Q: How does a small protein grip an exposed strand edge, where backbone groups need hydrogen-bond partners and greasy side chains lie between charged ones? The target is a Bacteroidetes-Associated Carbohydrate-binding Often N-terminal family protein from Bacteroides, or possibly one domain of it.

Target sequence: MKKSYLLLSFMFLLSVFFSCNNGILGDAKDTIGLKTREVLFMSDKDSIELQTSKGNDWWLSSIKTSDSIIVNRIIANQILKGEWFYVEKTGRKSLFIRVEPNLTGLERKFTVEIQDGNYFNSIDITQKAKE

Starting 79-residue minibinder: MEVLGYKLRAEVDEENKVINFFVLAPSGEKIRFRIAYEIEPNFFTLKAPEKEAFHTMPEQARDGALQISIAEVNRIISQ

Backbone model:
């Protein structure tokens, strides 16, 4: 039974993914209510806490960079992090994002994906290079 | 799988924890790269090396390779 739910959810997610650019499904009700979808950090260490406005409890789904993706395996896992970023669901309606100083000389980016059932929402983070 | 004319085929190497990709570009060019994976109790990670041929493909084809890799890792996790 539990394995059947996993396979069914996977097939459903693929179907939604293929339809998301069609407009017919683009009016799905936002069950999360995240208002901030883009965050710009300067080169220094920095953080932000974002709030969602809807009543549904969501979870961290994934974090994607230009050459990697971190995929959450367990809904109860509230933290995803990499070498230079830290993301935590700090409450039912709160998401904390922290970045380390950018010493690479290049602008760098990641996308946080959060999920409520079959509804997905994403936040794009850009951190500028020093000087 | 085919994305923007790129034909992607993957072979998992579980011993070395990599997914080997064999890609045929629409130009006829053969592209090969590896996506390394790491499975942890709460999450898993996929990462391509920085200077791999992976970055020569358009974003949509790169996303396709990542989706194939996610499916392969989920299969490994579920036995």
């Amino acid at each position: 039974m539990k394995k059947s739910y996993l396979l069914l959810s996977f097939m459903f997610l693929l179907s939604v993914f293929f339809s998301c650019n069609n407009g017919i499904l683009g009016d799905a009700k936002d069950t999360i209510g995240l208002k901030t979808r883009e965050v710009l950090f300067m080169s220094d260490k920095d953080s932000i806490e974002l709030q969602t406005s809807k009543g549904n409890d969501w979870w961290l789904s994934s974090i994607k960079t230009s050459d990697s993706i971190i995929v959450n395996r367990i809904i109860a896992n509230q933290i995803l992090k990499g070498e230079w970023f830290y993301v935590e669901k700090t409450g039912r309606k709160s998401l904390f994002i922290r970045v380390e100083p950018n010493l690479t000389g290049l602008e760098r980016k990641f996308t946080v994906e959060i999920q409520d059932g079959n509804y997905f929402n994403s936040i794009d983070i850009t951190q500028k290079a020093k000087e | 799988m085919e994305v923007l004319g790129y034909k992607l085929r993957a072979e998992v190497d579980e011993e070395n924890k990599v997914i080997n990709f064999f890609v045929l570009a629409p130009s006829g060019e053969k592209i090969r790269f590896r996506i390394a994976y790491e499975i942890e109790p709460n999450f898993f990670t996929l990462k391509a090396p920085e200077k791999e041929a992976f970055h020569t493909m358009p974003e949509q084809a790169r996303d396709g390779a990542l989706q194939i890799s996610i499916a392969e890792v989920n299969r490994i996790i579920s036995q």

A: The binder lays its strand 5 along that edge. Binder N42, F44, L46 and the adjoining loop residue A48 make backbone hydrogen bonds with target R73, V71, I69 and D67, respectively, while binder helix 2 adds side-chain contacts. All structures and outcomes here are computed estimates, not measurements. Each trial changes the incumbent, the best binder so far.

Q: Assume N42T/L46E/S78L is introduced. Is binding predicted to drop?

A: Yes, it is predicted to drop sharply, leaving no reliable pose. Binder L46 rests on target I69, so a charge there is a plausible cause, though the changes are not separated.

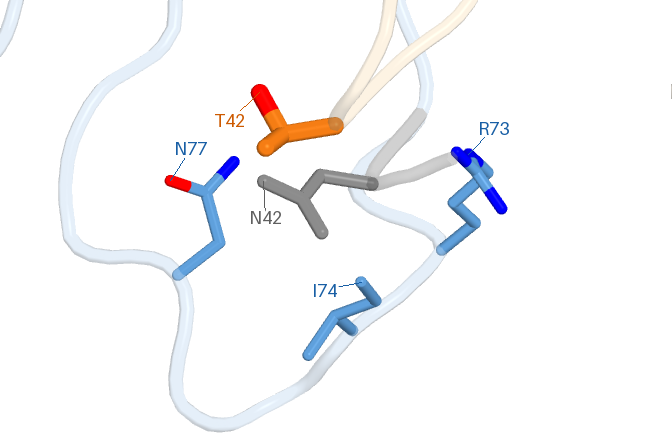
N42T near target R73, I74 and N77, with the old side chain gray, the new one orange and target residues blue. These views use one predicted model apiece and draw its polar contacts as dashes; the text counts only contacts that most of the models share.

Q: What consequence does P41E/I77W have for binding?

A: Predicted binding becomes much weaker. Binder W77 keeps the helix contact with target R73 and adds target Y5, while loop position 41 remains peripheral. These contacts do not explain the loss.

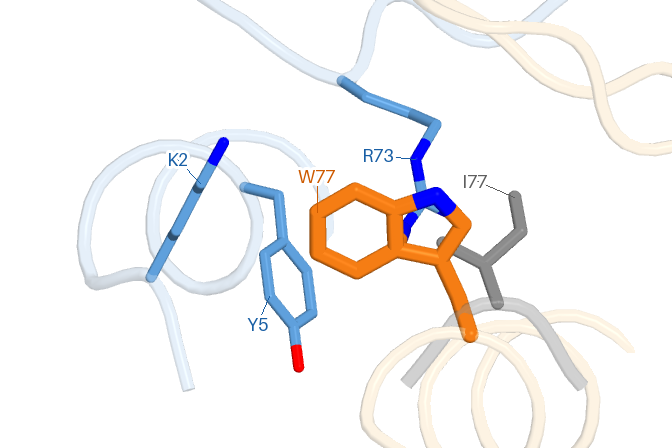
I77W near target K2, Y5 and R73.

Q: Should N42F/F44L be considered a gain-of-binding variant?

A: No, it is predicted to lose binding. The backbone bonds survive and binder F42 reaches target I74, but L44 no longer covers target V71. Leucine may be too small to replace the ring.

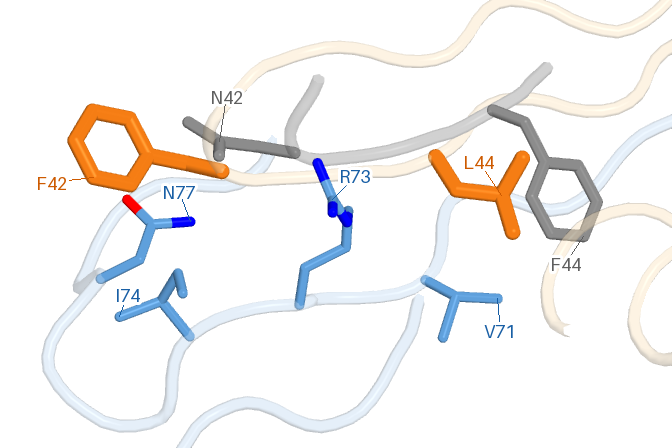
N42F/F44L near target V71, R73, I74 and N77.

Q: Is E40Q/K47S going to bind worse?

A: Yes, far worse in the prediction, with no dependable pose. In the incumbent, binder E40 hydrogen-bonds through its backbone to target R73, and K47 touches target S68. Removing charges at both ends of the strand may weaken electrostatic attraction.

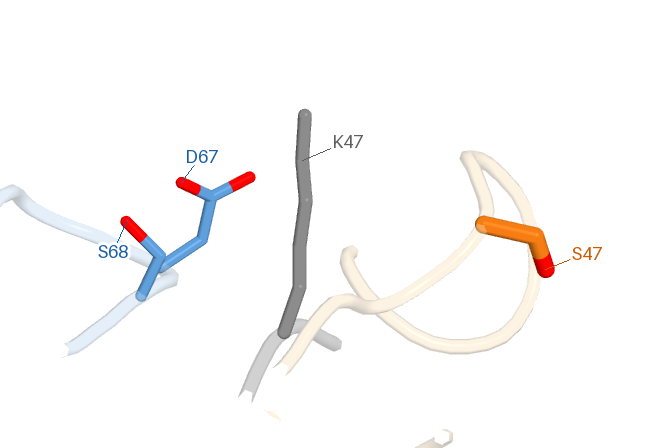
K47S laid onto the earlier pose, near target D67 and S68.

Q: Suppose N42E/F44L is introduced. Is binding expected to fall?

A: Yes, it is expected to fall. Binder E42 adds contact with target I74, but L44 loses packing against target V71, and binder F43 leaves target L80. F44L is again suspect, though never tried alone.

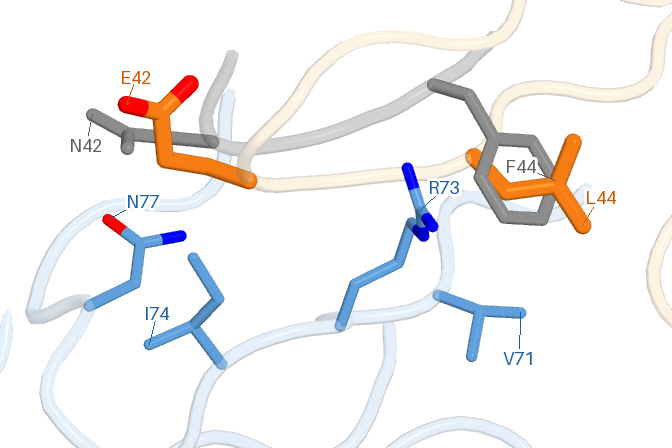
N42E/F44L near target V71, R73, I74 and N77.

Q: What does N42L/F43K/L46E do to binding?

A: Modelled binding becomes much weaker, and the pose is uncertain. Binder F43 and L46 normally cover target I70, L80 and I69, a greasy surface that probably cannot compensate charged groups for losing water.

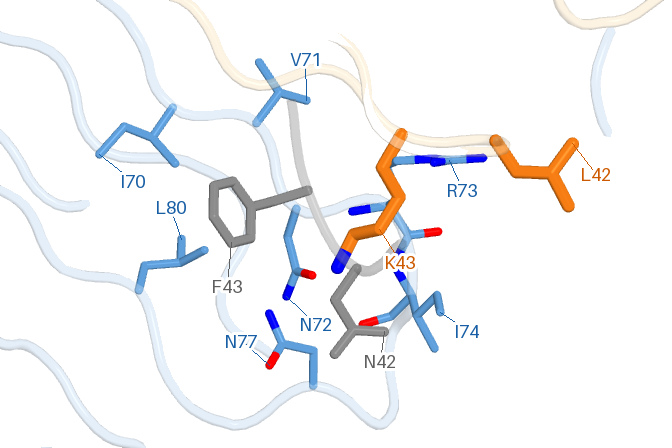
N42L/F43K laid onto the earlier pose, near target I70, R73, N77 and L80.

Q: Does F44W/R62I count as a gain?

A: No, it is a large predicted loss, without a trustworthy pose. Binder R62 has no lasting target contact, so tryptophan may be too bulky against target V71 and R73, although R62I could affect the helix.

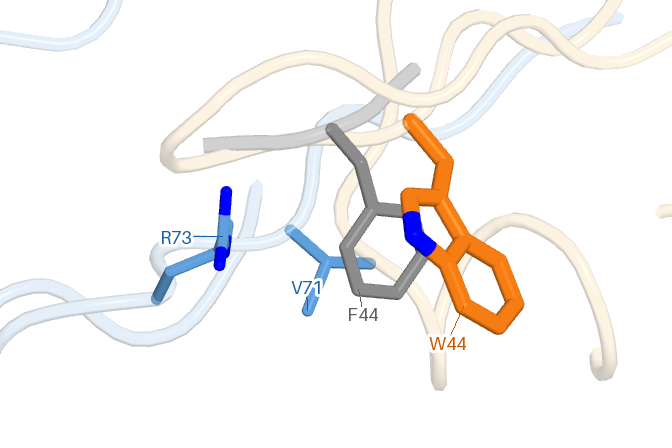
F44W laid onto the earlier pose, near target V71 and R73.

Q: Will L66F/I70L bind worse?

A: No, it is predicted to bind better and becomes the incumbent. Binder L66 only grazes the target, whereas F66 spreads over target D67, S68 and I69, plausibly filling spare room. Binder position 70 switches from target V71 to L13. Binder T45 gains target I70, while contacts from F43 to target L80 and K47 to target S68 disappear. Neither change can take sole credit.

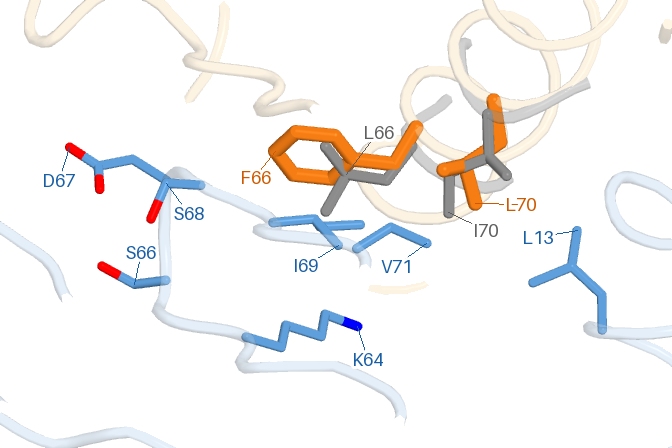
L66F/I70L near target L13, D67, S68, I69 and V71.

Q: Assume A48R/F66Y/S78M is added. Is binding predicted to drop?

A: Yes, a steep drop is predicted. Binder R48 gains a hydrogen bond to the backbone of target S66, but Y66 retains only target I69, and binder K47 loses its salt bridge to target D67. Larger side chains may crowd this target loop.

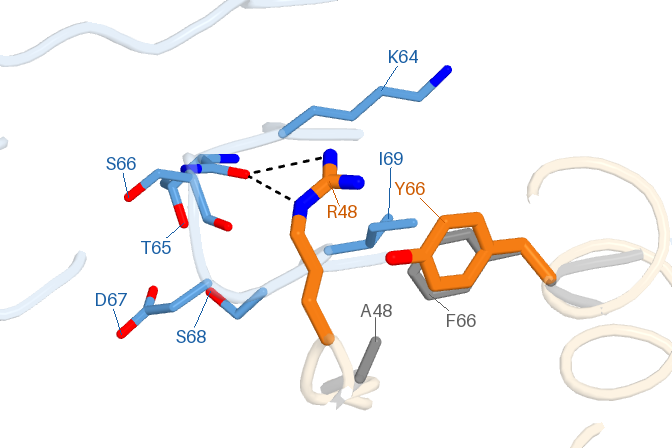
A48R/F66Y near target S66, D67, S68 and I69, with the old binder laid onto the new pose.

Q: What consequence does L70I/N74E have?

A: Computed binding becomes much weaker, with no credible pose. Binder L70 and N74 touch target L13 and S9 in the incumbent. The starting design accommodates isoleucine at 70, so the new charge is the likelier problem.

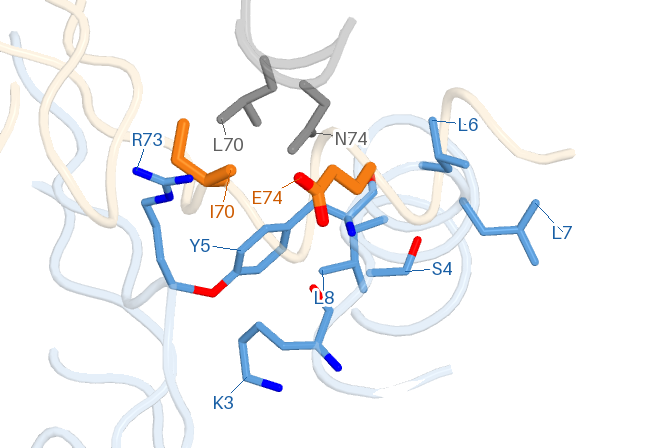
L70I/N74E laid onto the earlier pose, near target Y5, L6 and R73.

Q: Is F54T/Q67Y a gain-of-binding variant?

A: No, predicted binding falls greatly. Both helix positions lose their glancing contacts, the pose shifts, and binder K47 and D63 lose their salt bridges to target D67 and K64. The original residues may help position the interface indirectly.

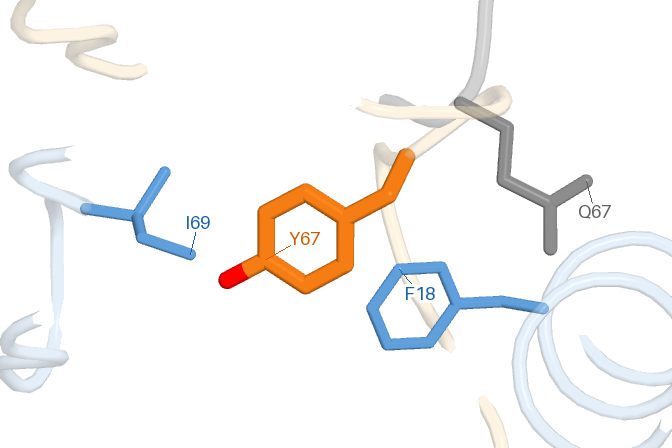
Q67Y near target F18 and I69, with the old binder laid onto the new pose.

Q: Is F43E/F66Q/N74M going to bind worse?

A: Yes, it is predicted to be far worse, and no clear pose emerges. Polar side chains replace the binder rings covering target I70 and D67 through I69, probably sacrificing hydrophobic packing. The effect of N74M, by target S9, cannot be separated.

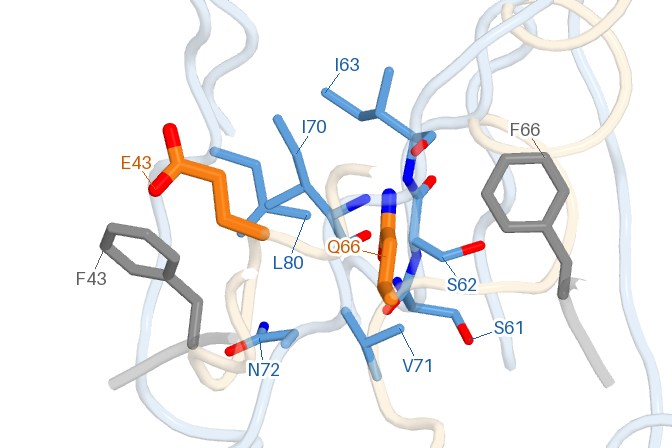
F43E/F66Q laid onto the earlier pose, near target I63, I70 and L80.

Q: With T45I/Q67M/I77L, is binding expected to drop?

A: Yes, a large drop is expected. Binder I45 and L77 keep their positions' contacts, and M67 settles against target F17. However, the pose shifts and binder K47 and F66 release target D67, which may outweigh the new packing.

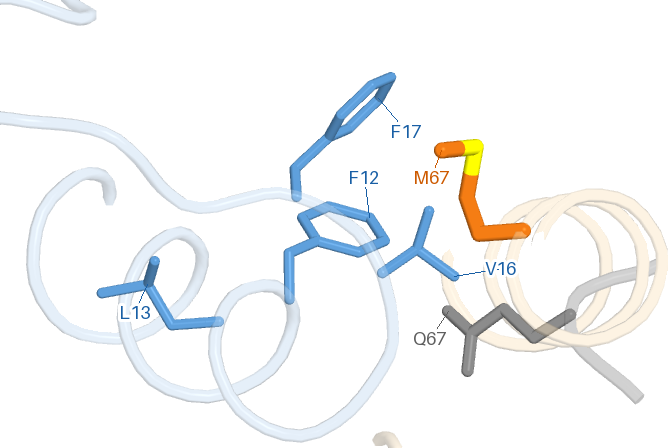
Q67M near target F12, L13, V16 and F17.

Q: How does F44A/F54Y affect binding?

A: Predicted binding becomes much weaker. Binder A44 loses both the packing on target V71 and R73 and the backbone bond, Y54 makes no lasting contact, and the pose moves. The ring at 44 may help hold the strands together.

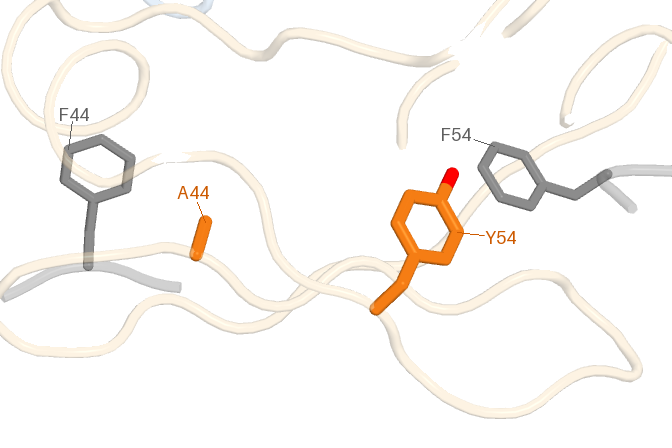
F44A/F54Y, with the old binder laid onto the new pose and no target residue close enough to draw.

Q: Should N42S/I77T be considered a gain?

A: No, it loses binding in the prediction. Binder S42 still meets target R73, I74 and N77, and T77 still touches target R73, so the contacts offer no clear explanation.

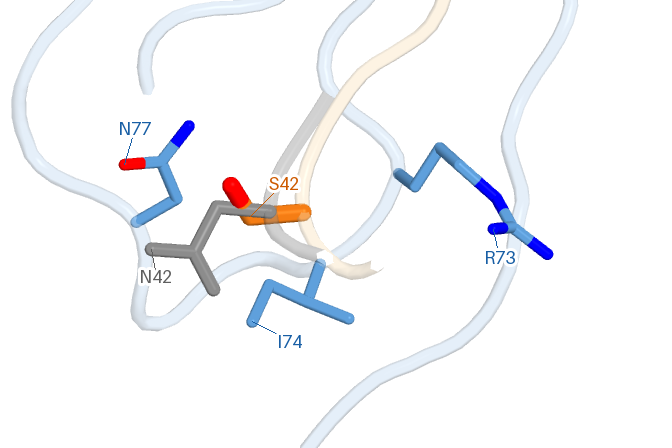
N42S near target R73, I74 and N77.

Q: Will F44Y/L46I/F66M bind worse?

A: No, predicted binding is about equal, so the incumbent stays. Binder Y44 and I46 preserve the strand pairing, and M66 covers target S68 and I69. Similar shapes and greasiness may offset the lost packing on target D67 and salt bridge to target K64.

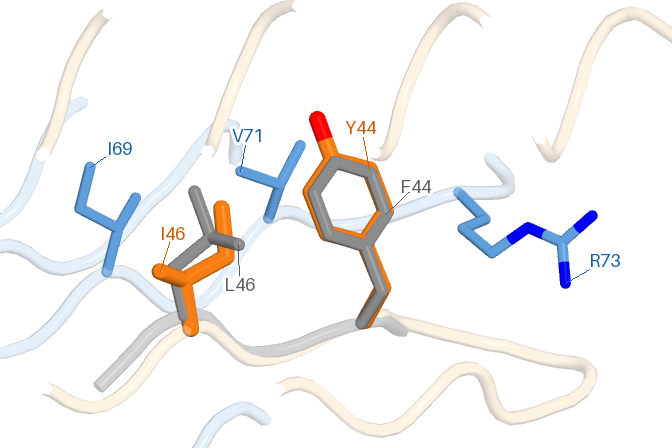
F44Y/L46I near target I69, V71 and R73.

Q: Assume P41R/F44K/S78A is introduced. Is binding predicted to drop?

A: Yes, it is predicted to drop heavily, with no convincing pose. Binder P41 and S78 only brush the target, but F44K removes the ring from target V71, and both new positive charges could repel target R73.

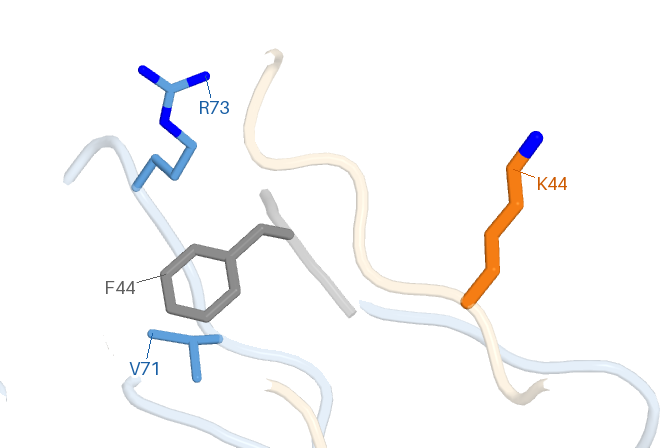
F44K laid onto the earlier pose, near target V71 and R73.

Q: What consequence does F44Y/L70I/I77L have?

A: Predicted binding becomes stronger, making this the incumbent. Binder I70 returns from target L13 to V71, and binder F43 regains target L80. Binder Y44 keeps target V71 and R73, and L77 stays against that arginine. Packing around the target strand may be tighter, but no single change is isolated.

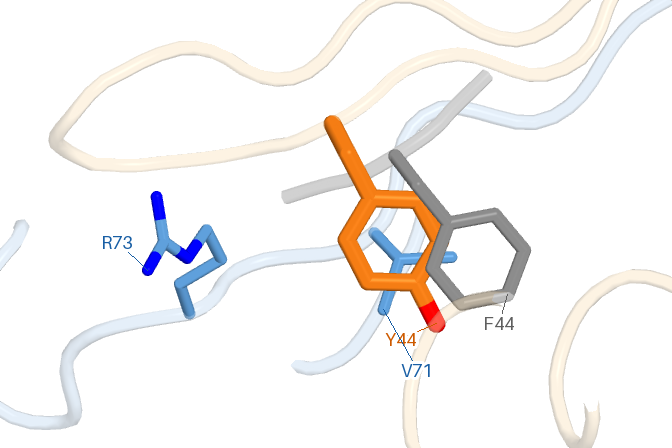
F44Y near target V71 and R73.

Q: Is P41F/A48E/I70V a gain-of-binding variant?

A: No, it is a large predicted loss. The shorter binder V70 no longer reaches target V71, and the pose shifts. Binder F41 and E48 keep their backbone bonds, but E48 may repel target D67, which loses contact with binder K47 and F66.

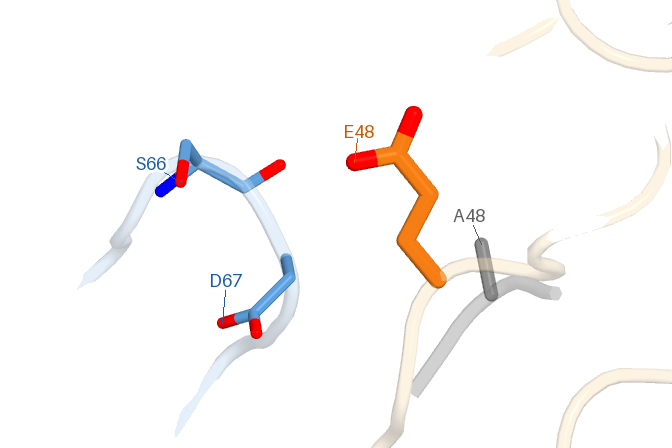
A48E near target S66 and D67, with the old binder laid onto the new pose.

Q: Which design is best overall?

A: The one carrying F44Y/L66F/I77L, with binder position 70 back at isoleucine. Its predicted binding is far better than the start's, and its interface is confidently modelled.

Final sequence: MEVLGYKLRAEVDEENKVINFFVLAPSGEKIRFRIAYEIEPNFYTLKAPEKEAFHTMPEQARDGAFQISIAEVNRILSQ

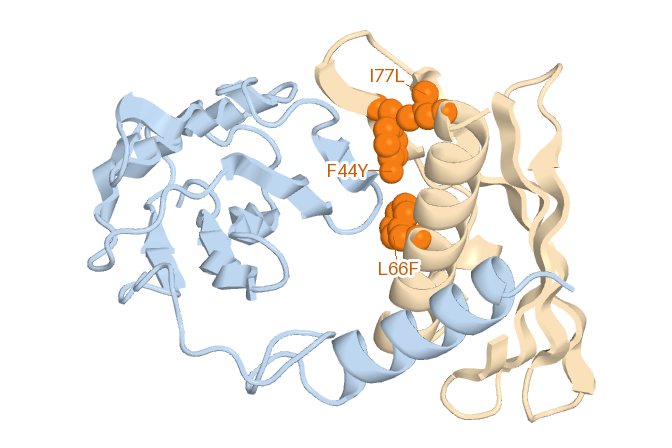
The final complex, with the target pale blue, the binder pale orange and side chains that differ from the start as orange spheres.

Q: What does this target want from a binder?

A: The predictions favor a strand paired with the backbone of target D67, I69, V71 and R73, backed by hydrophobic side chains. On the binder, that means phenylalanine at 43, phenylalanine or tyrosine at 44, and leucine or isoleucine at 46. From the helix, they favor phenylalanine at 66 over target D67 through I69, with isoleucine or leucine at 70 and 77. Binder K47 and D63 supply opposite charges for target D67 and K64.

Because the changes come in groups, the warnings are inferences. The predictions disfavor charges at binder 43, 44 and 46, a small residue or tryptophan at 44, shorter side chains at 70 or 77, and changes that pull the binder away from target D67.